# Designing a minibinder for a NusG-like protein

The target is a NusG-like N-terminal domain-containing protein from an Acidobacteriota bacterium.

Target sequence: MNDQRQCSSTSWYVIRTHPRQEFRAEQNLAAGAIDVFLPKMRARRPHRCASAEATPLFPQYLFGRFDLEARLRDVMFTRGVQAPVRVGDQLATVDDAVVVFLRGRMDGDGLIRVGEPLRPGERVIIENGPFAALLGVVERVFPERERVLVLLAAIRAPVRVELAVDSVRRLPTSAA

Starting binder: NIEELIKAIKREIRKNERLLKKVRARSKKIGGSPEYKEIEKELEEELKILQKALKLLEILASS

Predicted complex (target, then binder):
């Protein structure tokens, strides 16, 4: 009895797709009952805000969780898939924690918040300067100057500071 | 491309390290805070995950 092959061969694997076929590969893998995760982010569109256009976070890569011995051939022959990624003789894997982390960064549209501008009302922490490590709420954004007005929280009086957008970090949603 | 993503992740790791140091100093100065302890834990976990993601991407870039 060899339980090692069944237990140890199910992991998140890195899958390389053909160029610009990431969404096709995602759909086809999912149709074959592969647990697939294609990290996506919002594409930039200055004049179009009705719906976000999604783009892959890692161009030509997605992740699939499957039993290697049972499903590798199915994955390899899925339309849009070029090949699973290898490191030496082994397939490249993704730590479950990385997948969980990326999923936790998804917004209500299922897109990962990377490079998105700050919005009024967002909770932030200040990363540098004399106000480093203070908490605040974005009050106003000045996109053309790449500046943001932050209302400092938990201070005796309301204090507003204008900071570079690169000096603040959006806090994750702390309460479910 | 992968190389630009590696640079972005390295930059993010450095930002997390600097902020974690400042958050720890601030938390000590105010005598501890559940808010800051939660932020510390989230930054520590994020840093570990970013380092794992960086390691994977560096392997992919070299293959």
């Amino acid at each position: 009895m060899n339980d090692q092959r069944q237990c140890s061969s199910t992991s998140w694997y890195v899958i390389r797709t053909h160029p610009r076929q990431e969404f096709r590969a995602e759909q086809n893998l999912a149709a074959g009952a592969i647990d697939v995760f294609l990290p996506k982010m919002r594409a930039r569109r200055p004049h179009r805000c009705a719906s976000a256009e999604a783009t892959p976070l890692f161009p030509q890569y997605l992740f699939g969780r499957f039993d290697l011995e049972a499903r590798l051939r199915d994955v390899m022959f899925t339309r849009g898939v070029q090949a699973p990624v290898r490191v030496g003789d082994q397939l490249a894997t993704v730590d479950d924690a990385v997948v969980v982390f990326l999923r936790g960064r998804m917004d209500g549209d299922g897109l990962i918040r990377v490079g998105e501008p700050l919005r009024p009302g967002e909770r932030v922490i200040i990363e540098n300067g004399p106000f480093a490590a203070l908490l605040g709420v974005v009050e106003r954004v000045f996109p053309e100057r790449e500046r943001v007005l932050v209302l400092l929280a938990a201070i005796r009086a309301p204090v507003r500071v204008e900071l570079a957008v690169d000096s603040v970090r959006r806090l994750p949603t702390s309460a479910a | 491309n992968i190389e630009e993503l590696i640079k972005a992740i390295k930059r993010e790791i450095r930002k997390n390290e600097r902020l974690l140091k400042k958050v720890r100093a601030r938390s000590k100065k105010i005598g501890g805070s559940p808010e800051y302890k939660e932020i510390e834990k989230e930054l520590e976990e994020e840093l570990k995950i970013l380092q794992k993601a960086l390691k994977l991407l560096e392997i992919l870039a070299s293959s």

All structures and binding outcomes here are computed predictions, and none has been tested by experiment.

1. Is the variant with Arg26Leu, Glu46Asn, Ile49Phe and Leu60Val a weaker or stronger partner for the target than the starting binder? Prediction: apparently neither. In the binder's second helix, Asn46 gives up salt bridges to target Arg105 and Arg169, while the larger Phe49 trades target Ala97 for Leu102. Val60 loses target Val85, and Leu26, in the first helix, loses target Leu134. Gains and losses may cancel. The starting binder remains the incumbent, the best design so far and the base for the next variant.

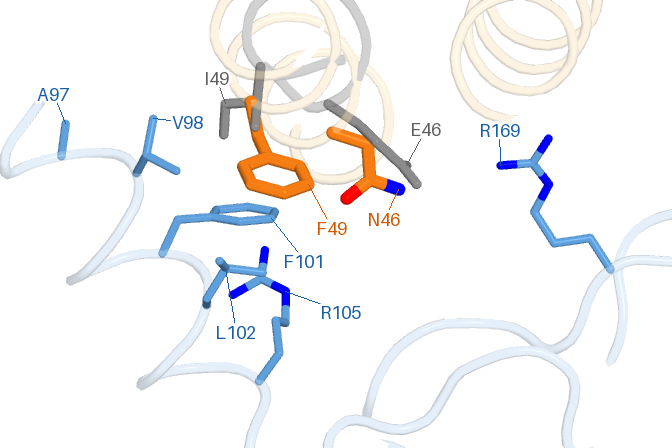
Ile49Phe and Glu46Asn near target Phe101, Arg105 and Arg169, with old side chains gray, new ones orange and target residues blue. Only one of the repeated predictions is pictured each time, with dashes for its possible hydrogen bonds; the text follows the consensus of the predictions, so the two can differ.

2. For the Ile2Thr, Leu5Tyr and Ala53Val variant, in which direction does binding change? Prediction: upward, it improves. Early in the first helix, Tyr5 keeps leucine's contact with target Phe58, adds packing against target Leu57 and hydrogen-bonds to that residue's backbone. Val53 rests on target Val98, which alanine only grazed. The added nonpolar contact plausibly outweighs Thr2's loss of target Tyr61. This variant becomes the incumbent.

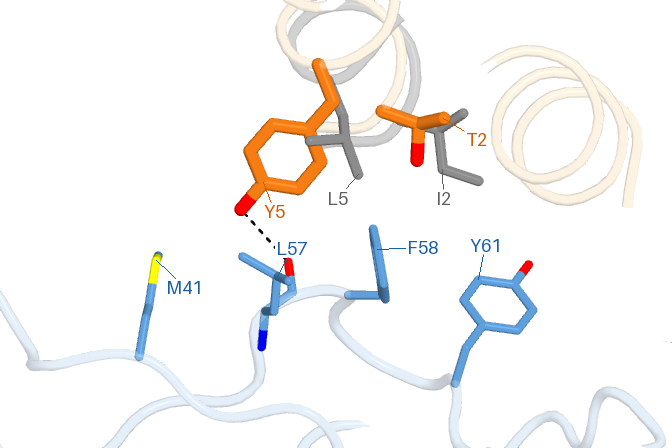
Leu5Tyr and Ile2Thr with target Leu57, Phe58 and Tyr61.

3. Do Ile39Asp, Glu46Asp and Leu56Asn leave binding intact? Prediction: no, they impair it severely. No reliable bound structure emerges, so only the old contacts offer clues. Binder Ile39 lay against target Ile125, Leu135 and Leu171, and Leu56 against target Phe63 and Val94; polar replacements probably suit these greasy patches poorly. Asp46 also shortens a side chain that reached target Arg105 and Arg169. The incumbent stays.

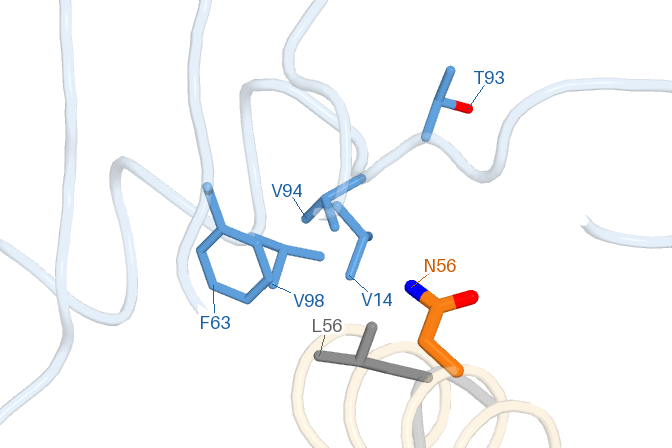
Leu56Asn with target Phe63, Val94 and Val98.

4. Relative to the incumbent, is the Tyr5Phe, Leu43Asp, Lys52Thr and Leu60Met variant a tighter or looser binder? Prediction: much looser. Again the complex cannot be modelled with confidence. Phe5 lacks the hydroxyl for bonding to the backbone of target Leu57, and Thr52 cannot replace lysine's salt bridge to target Asp95. Binder Leu43 only brushed target Arg169, while Leu60 sat against target Phe58 and Tyr61. No single swap can be blamed, and all are discarded.

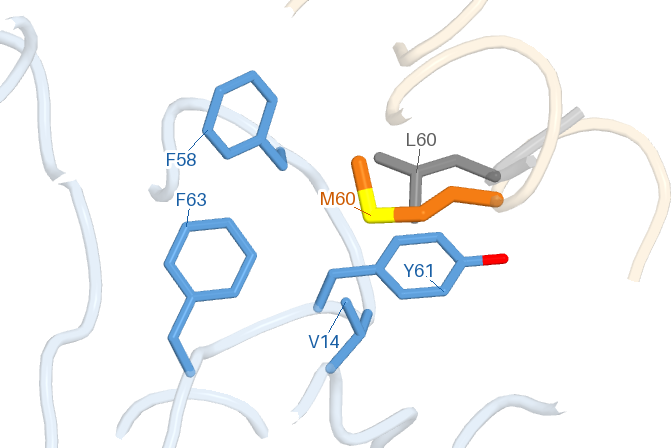
Leu60Met with target Phe58, Tyr61 and Phe63.

5. Which way does affinity move with Lys15Arg, Asn16Asp, Glu42His and Leu60Ile? Prediction: sharply upward. In the first helix, Asp16 forms a salt bridge with target Arg169, which asparagine hardly reached. Arg15 keeps the bridge to target Glu127 and adds packing, despite lying near the like-charged Arg169. His42 still touches target Pro172, and Ile60 target Phe58 and Tyr61. Binder Tyr5 loses its hydrogen bond but gains target Leu111 and Ile112, and binder Ala8 also meets Ile112. Better charge pairing and wider packing may both contribute. All four swaps enter the incumbent.

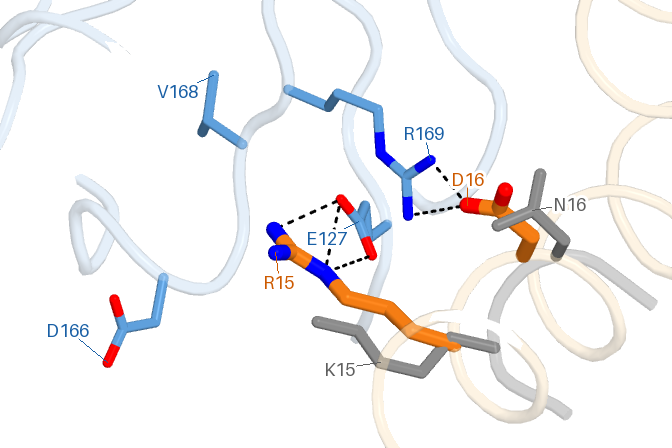
Lys15Arg and Asn16Asp with target Glu127 and Arg169.

6. What happens to binding with Ile30Leu, Ile49Val and Leu57Val? Prediction: it likely goes down. Binder position 30 makes no lasting contact either way, and Val49 keeps target Phe101 while adding Ala97. The shorter Val57 no longer reaches target Leu111, and binder Tyr5 and Ala8 lose target Ile112. Thinner packing on this patch is a plausible cause. The incumbent is unchanged.

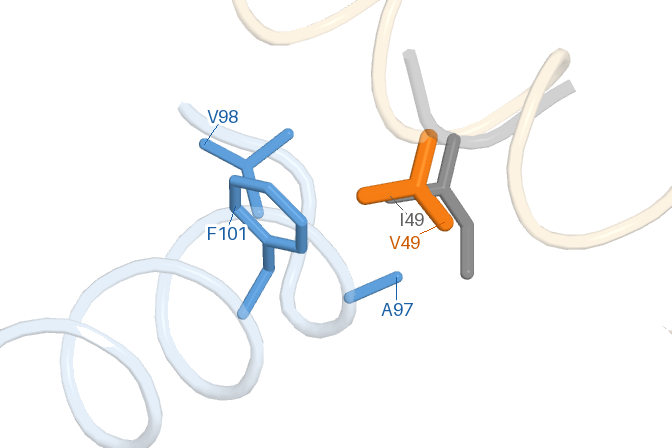
Ile49Val with target Ala97, Val98 and Phe101.

7. Is the Tyr5Phe, Glu12Arg, Glu46Leu and Ile60Met variant a weaker or stronger partner? Prediction: weaker, it appears. Binder Glu12 paired with target Arg105, and Glu46 with target Arg169. Both bridges vanish, and Arg12 brings positive charge close to Arg169. Phe5 also loses target Leu111 and Ile112. New contacts, Leu46 with target Phe101 and Met60 with target Phe63, apparently fail to compensate. The swaps are dropped.

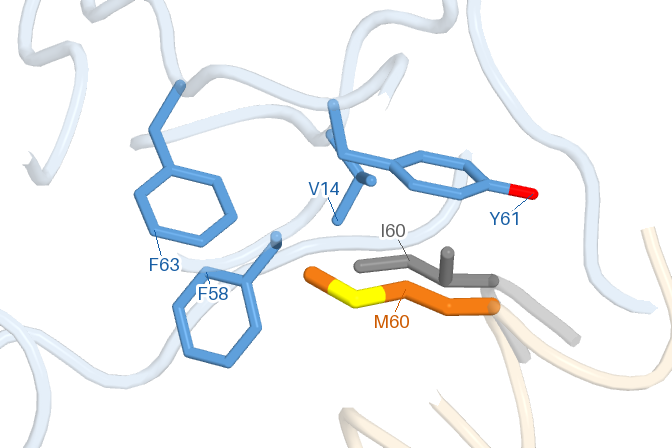
Ile60Met with target Phe58, Tyr61 and Phe63.

8. For the Glu4Phe, Asp16Glu and Ser63Asp variant, in which direction does binding change? Prediction: no appreciable change. Glu16 preserves the bridge to target Arg169, and Phe4 finds no stable partner. At the binder's tip, Asp63 adds a salt bridge to target Arg16 and a hydrogen bond to target Tyr61, while binder Leu57 loses target Leu111. Bonds at a flexible chain end may be worth little. The incumbent stands.

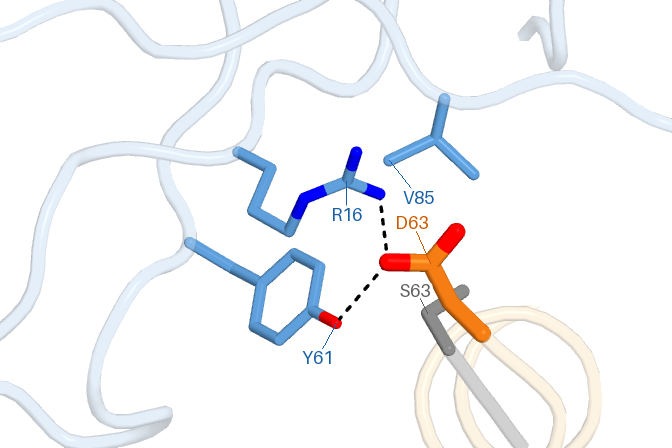
Ser63Asp with target Arg16, Tyr61 and Val85.

9. Do Tyr5Thr, Ile9Leu and Lys52Leu leave binding intact? Prediction: no, they impair it greatly. Small Thr5 loses all of tyrosine's packing against target Leu57, Phe58, Leu111 and Ile112. Leu52 still touches target Asp95 and Val98 but has no charge for a salt bridge. Binder position 9 hardly engages the target before or after, so the other two swaps are likelier causes. None is kept.

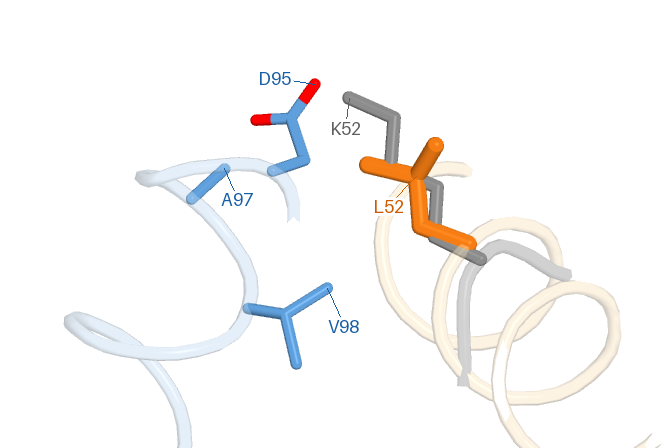
Lys52Leu with target Asp95, Ala97 and Val98.

10. Is the Glu46Gly, Lys52Glu, Val53Ala and Leu57Tyr variant tighter or looser than the incumbent? Prediction: far looser. All four swaps lie in the second helix. Glu52 turns attraction to target Asp95 into likely repulsion, while Gly46 loses the bridge to target Arg169 and may weaken the helix. Ala53 leaves target Val98 and Phe101, Tyr57 misses target Leu111, and binder Tyr5 sheds most of its packing. The incumbent remains.

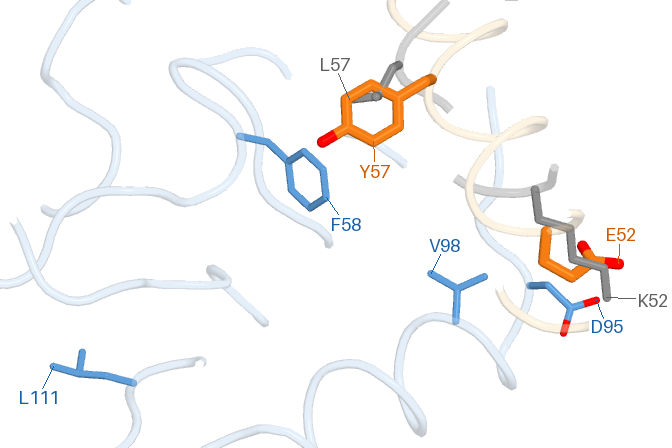
Lys52Glu and Leu57Tyr with target Phe58, Asp95, Val98 and Leu111.

11. Which way does affinity move with Glu4Lys, Glu35Lys, Leu50Ile and Lys52Arg? Prediction: downward. Lys35 still contacts target Leu135 but puts a positive charge beside target Arg123. Arg52 keeps the bridge to target Asp95 yet loses the packing against Val98. Ile50 retains target Phe101, and Lys4 settles against target Ile112. Repulsion and lost packing could each explain the decline. The variant is set aside.

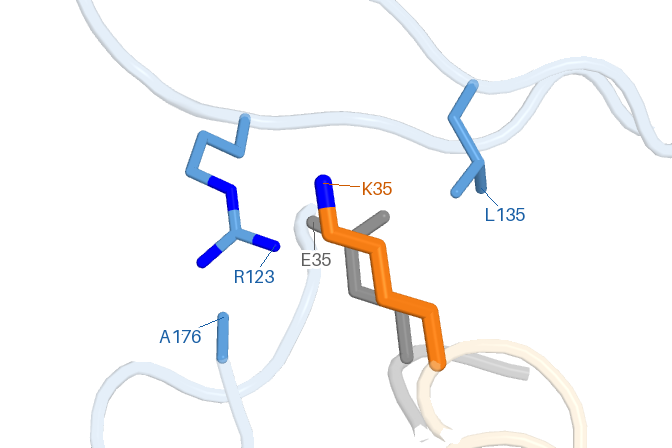
Glu35Lys with target Arg123 and Leu135.

12. What happens to binding with Arg15Ser, Lys22Tyr and Ile59Thr? Prediction: it likely falls a long way. Ser15 hydrogen-bonds to target Glu127 and Arg169 but forfeits the salt bridge. Tyr22 keeps target Ala132 without lysine's hydrogen bonds to target Asn128 and the Glu127 backbone. Thr59 only skims target Val87, where isoleucine packed. Both helices seem to lose grip, and the incumbent is retained.

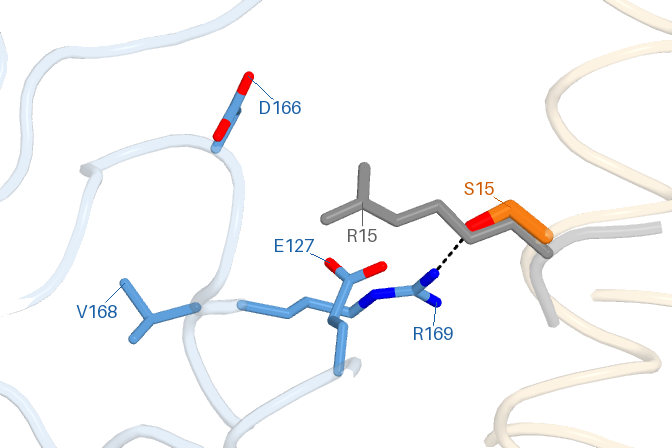
Arg15Ser with target Glu127 and Arg169.

13. Is the Arg15Ala, Glu35Asn, Tyr36Phe and Ile60Phe variant a weaker or stronger partner? Prediction: weaker, it appears. Ala15 loses the bridge to target Glu127. Phe36, lacking a hydroxyl, cannot bond to the backbone of target Ala133, and both it and Asn35 leave target Leu135. Bulky Phe60 trades target Phe58 for Val14 and Val85. The whole binder also shifts, which obscures each swap's share. Nothing carries forward.

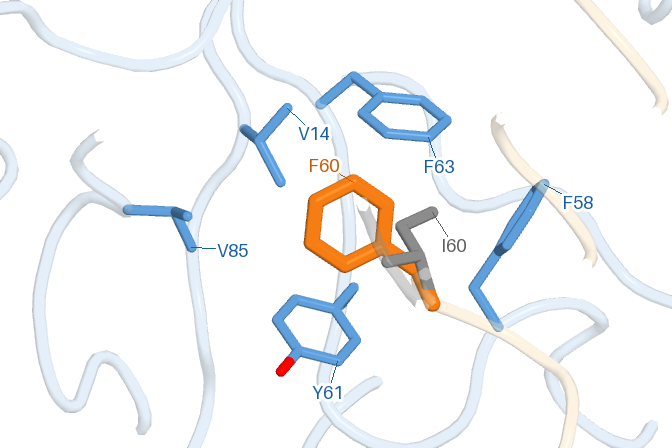
Ile60Phe with target Val14, Phe58, Tyr61 and Val85.

14. For the Leu19Ser, Ile49Ala, Leu50Arg and Ile59Thr variant, in which direction does binding change? Prediction: steeply downward. In the first helix, Ser19 gains a hydrogen bond to target Glu127 but abandons leucine's packing against target Ile125 and Arg169. Ala49 and Arg50 both still touch target Phe101, though Arg50 is probably repelled by target Arg105 and Arg169. Thr59 again loosens from target Val87. The incumbent holds.

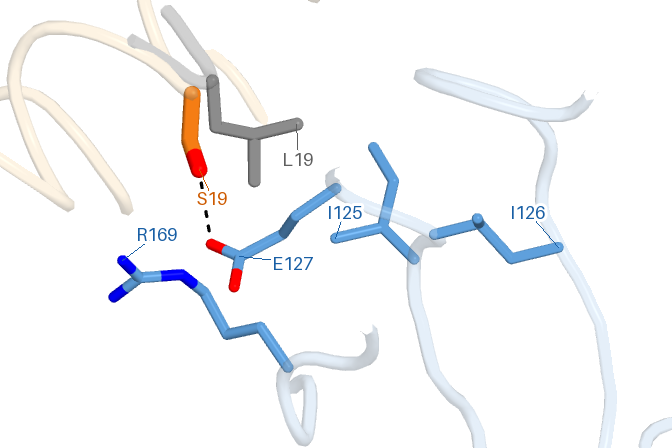
Leu19Ser with target Ile125, Glu127 and Arg169.

15. Do Leu19Phe, Leu50Asp and Leu57Asn leave binding intact? Prediction: no, they damage it badly. Phe19 keeps leucine's partners and adds target Ile126. However, Asp50 leaves target Phe101, and Asn57 loses target Leu111 and scarcely reaches Phe58. Binder Tyr5 loses most of its contacts too. Polar groups facing nonpolar surfaces are the likeliest cause, and they could mask any benefit from Phe19. The swaps are rejected.

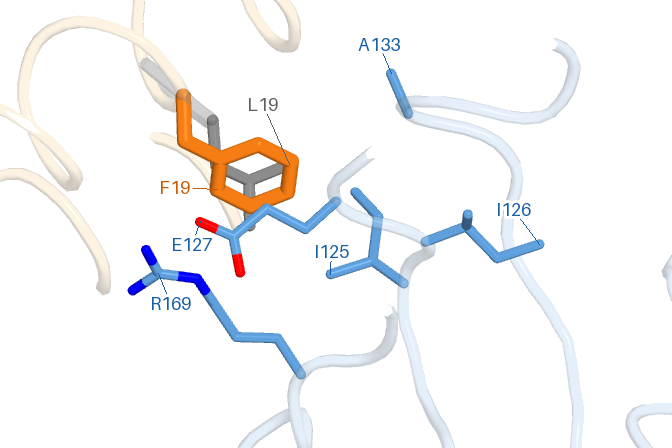
Leu19Phe with target Ile125, Ile126, Glu127 and Arg169.

16. Is the Lys22Asp, Leu57Ile and Ile60Val variant tighter or looser than the incumbent? Prediction: considerably looser. Short, acidic Asp22 loses the hydrogen bonds to target Glu127 and Asn128. Ile57 keeps target Phe58 but misses Leu111, as the other replacements there do. Val60 retains target Phe58 and Tyr61, so suspicion falls mainly on the first two swaps. The incumbent is kept.

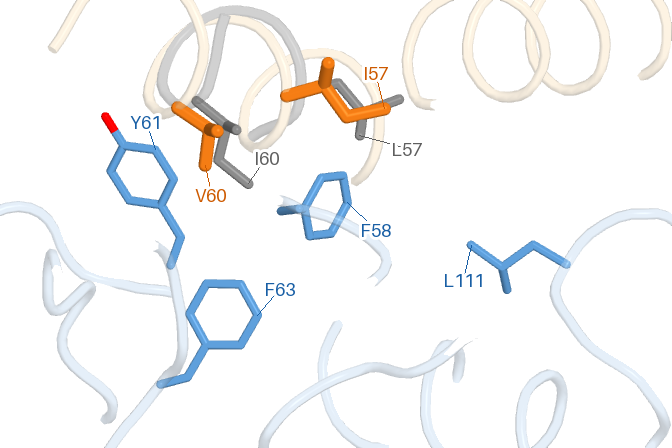
Ile60Val and Leu57Ile with target Phe58, Tyr61 and Leu111.

17. Which way does affinity move with Arg15Tyr, Lys22Asn, Val53Arg and Ile60Leu? Prediction: far downward. No trustworthy complex is obtained. The swaps remove both positive side chains that engaged target Glu127, and put a long, charged arginine where valine nestled against target Val98 and Phe101. Leu60 restores a residue that earlier incumbents tolerated, making it a less likely cause. The incumbent stays.

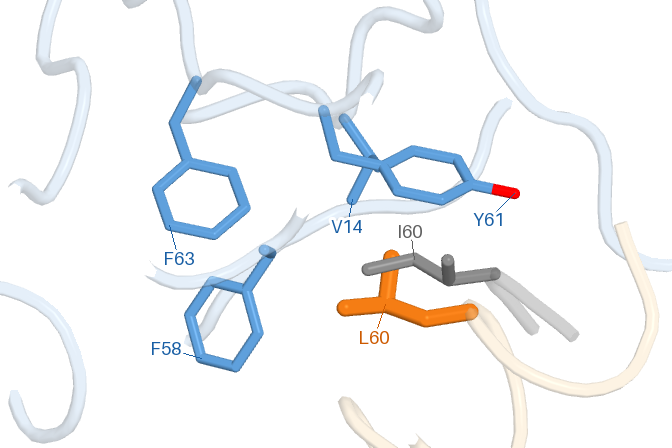
Ile60Leu with target Phe58, Tyr61 and Phe63.

The best design overall is variant 5, predicted to bind far better than the starting binder. It carries Ile2Thr, Leu5Tyr, Lys15Arg, Asn16Asp, Glu42His, Ala53Val and Leu60Ile.

Final binder: NTEEYIKAIKREIRRDERLLKKVRARSKKIGGSPEYKEIEKHLEEELKILQKVLKLLEIIASS

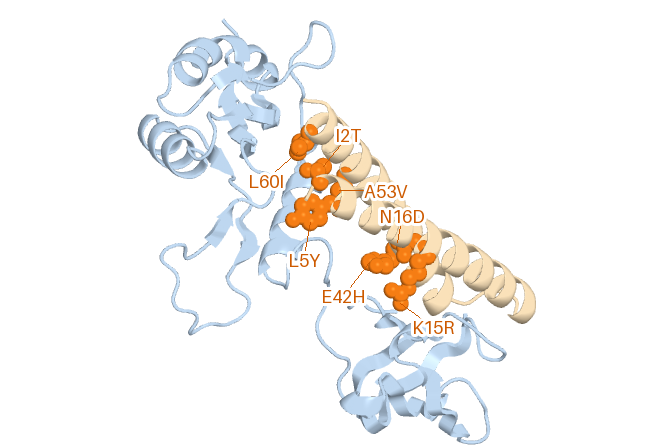
The final complex, with the target pale blue, the binder pale orange and side chains that differ from the start as orange spheres.

What does this target want from a binder? Every variant combines swaps, so preferences at single positions are inferences. The predictions favor broad nonpolar packing: binder Tyr5 and Leu57 against target Phe58 and Leu111, with Tyr5 also reaching Ile112, and aliphatic side chains at 49, 50 and 53 against target Phe101. They likewise favor binder Leu19 and Ile39 on target Ile125, Leu56 on target Phe63 and Val94, Ile59 on target Val87, and Ile60 on target Phe58 and Tyr61.

Around this packing, the predictions favor matched charges. Acids at binder 12, 16 and 46 meet target Arg105 and Arg169, with either aspartate or glutamate serving at 16. Binder Arg15 pairs with target Glu127, and Lys52 with target Asp95. Binder Lys22 and Tyr36 supply hydrogen bonds to the target's backbone.

The predictions argue against small or polar replacements at the packing positions, an acid at binder 22 or 52, and positive charge at binder 12, 35 or 50, where the target's arginines lie close.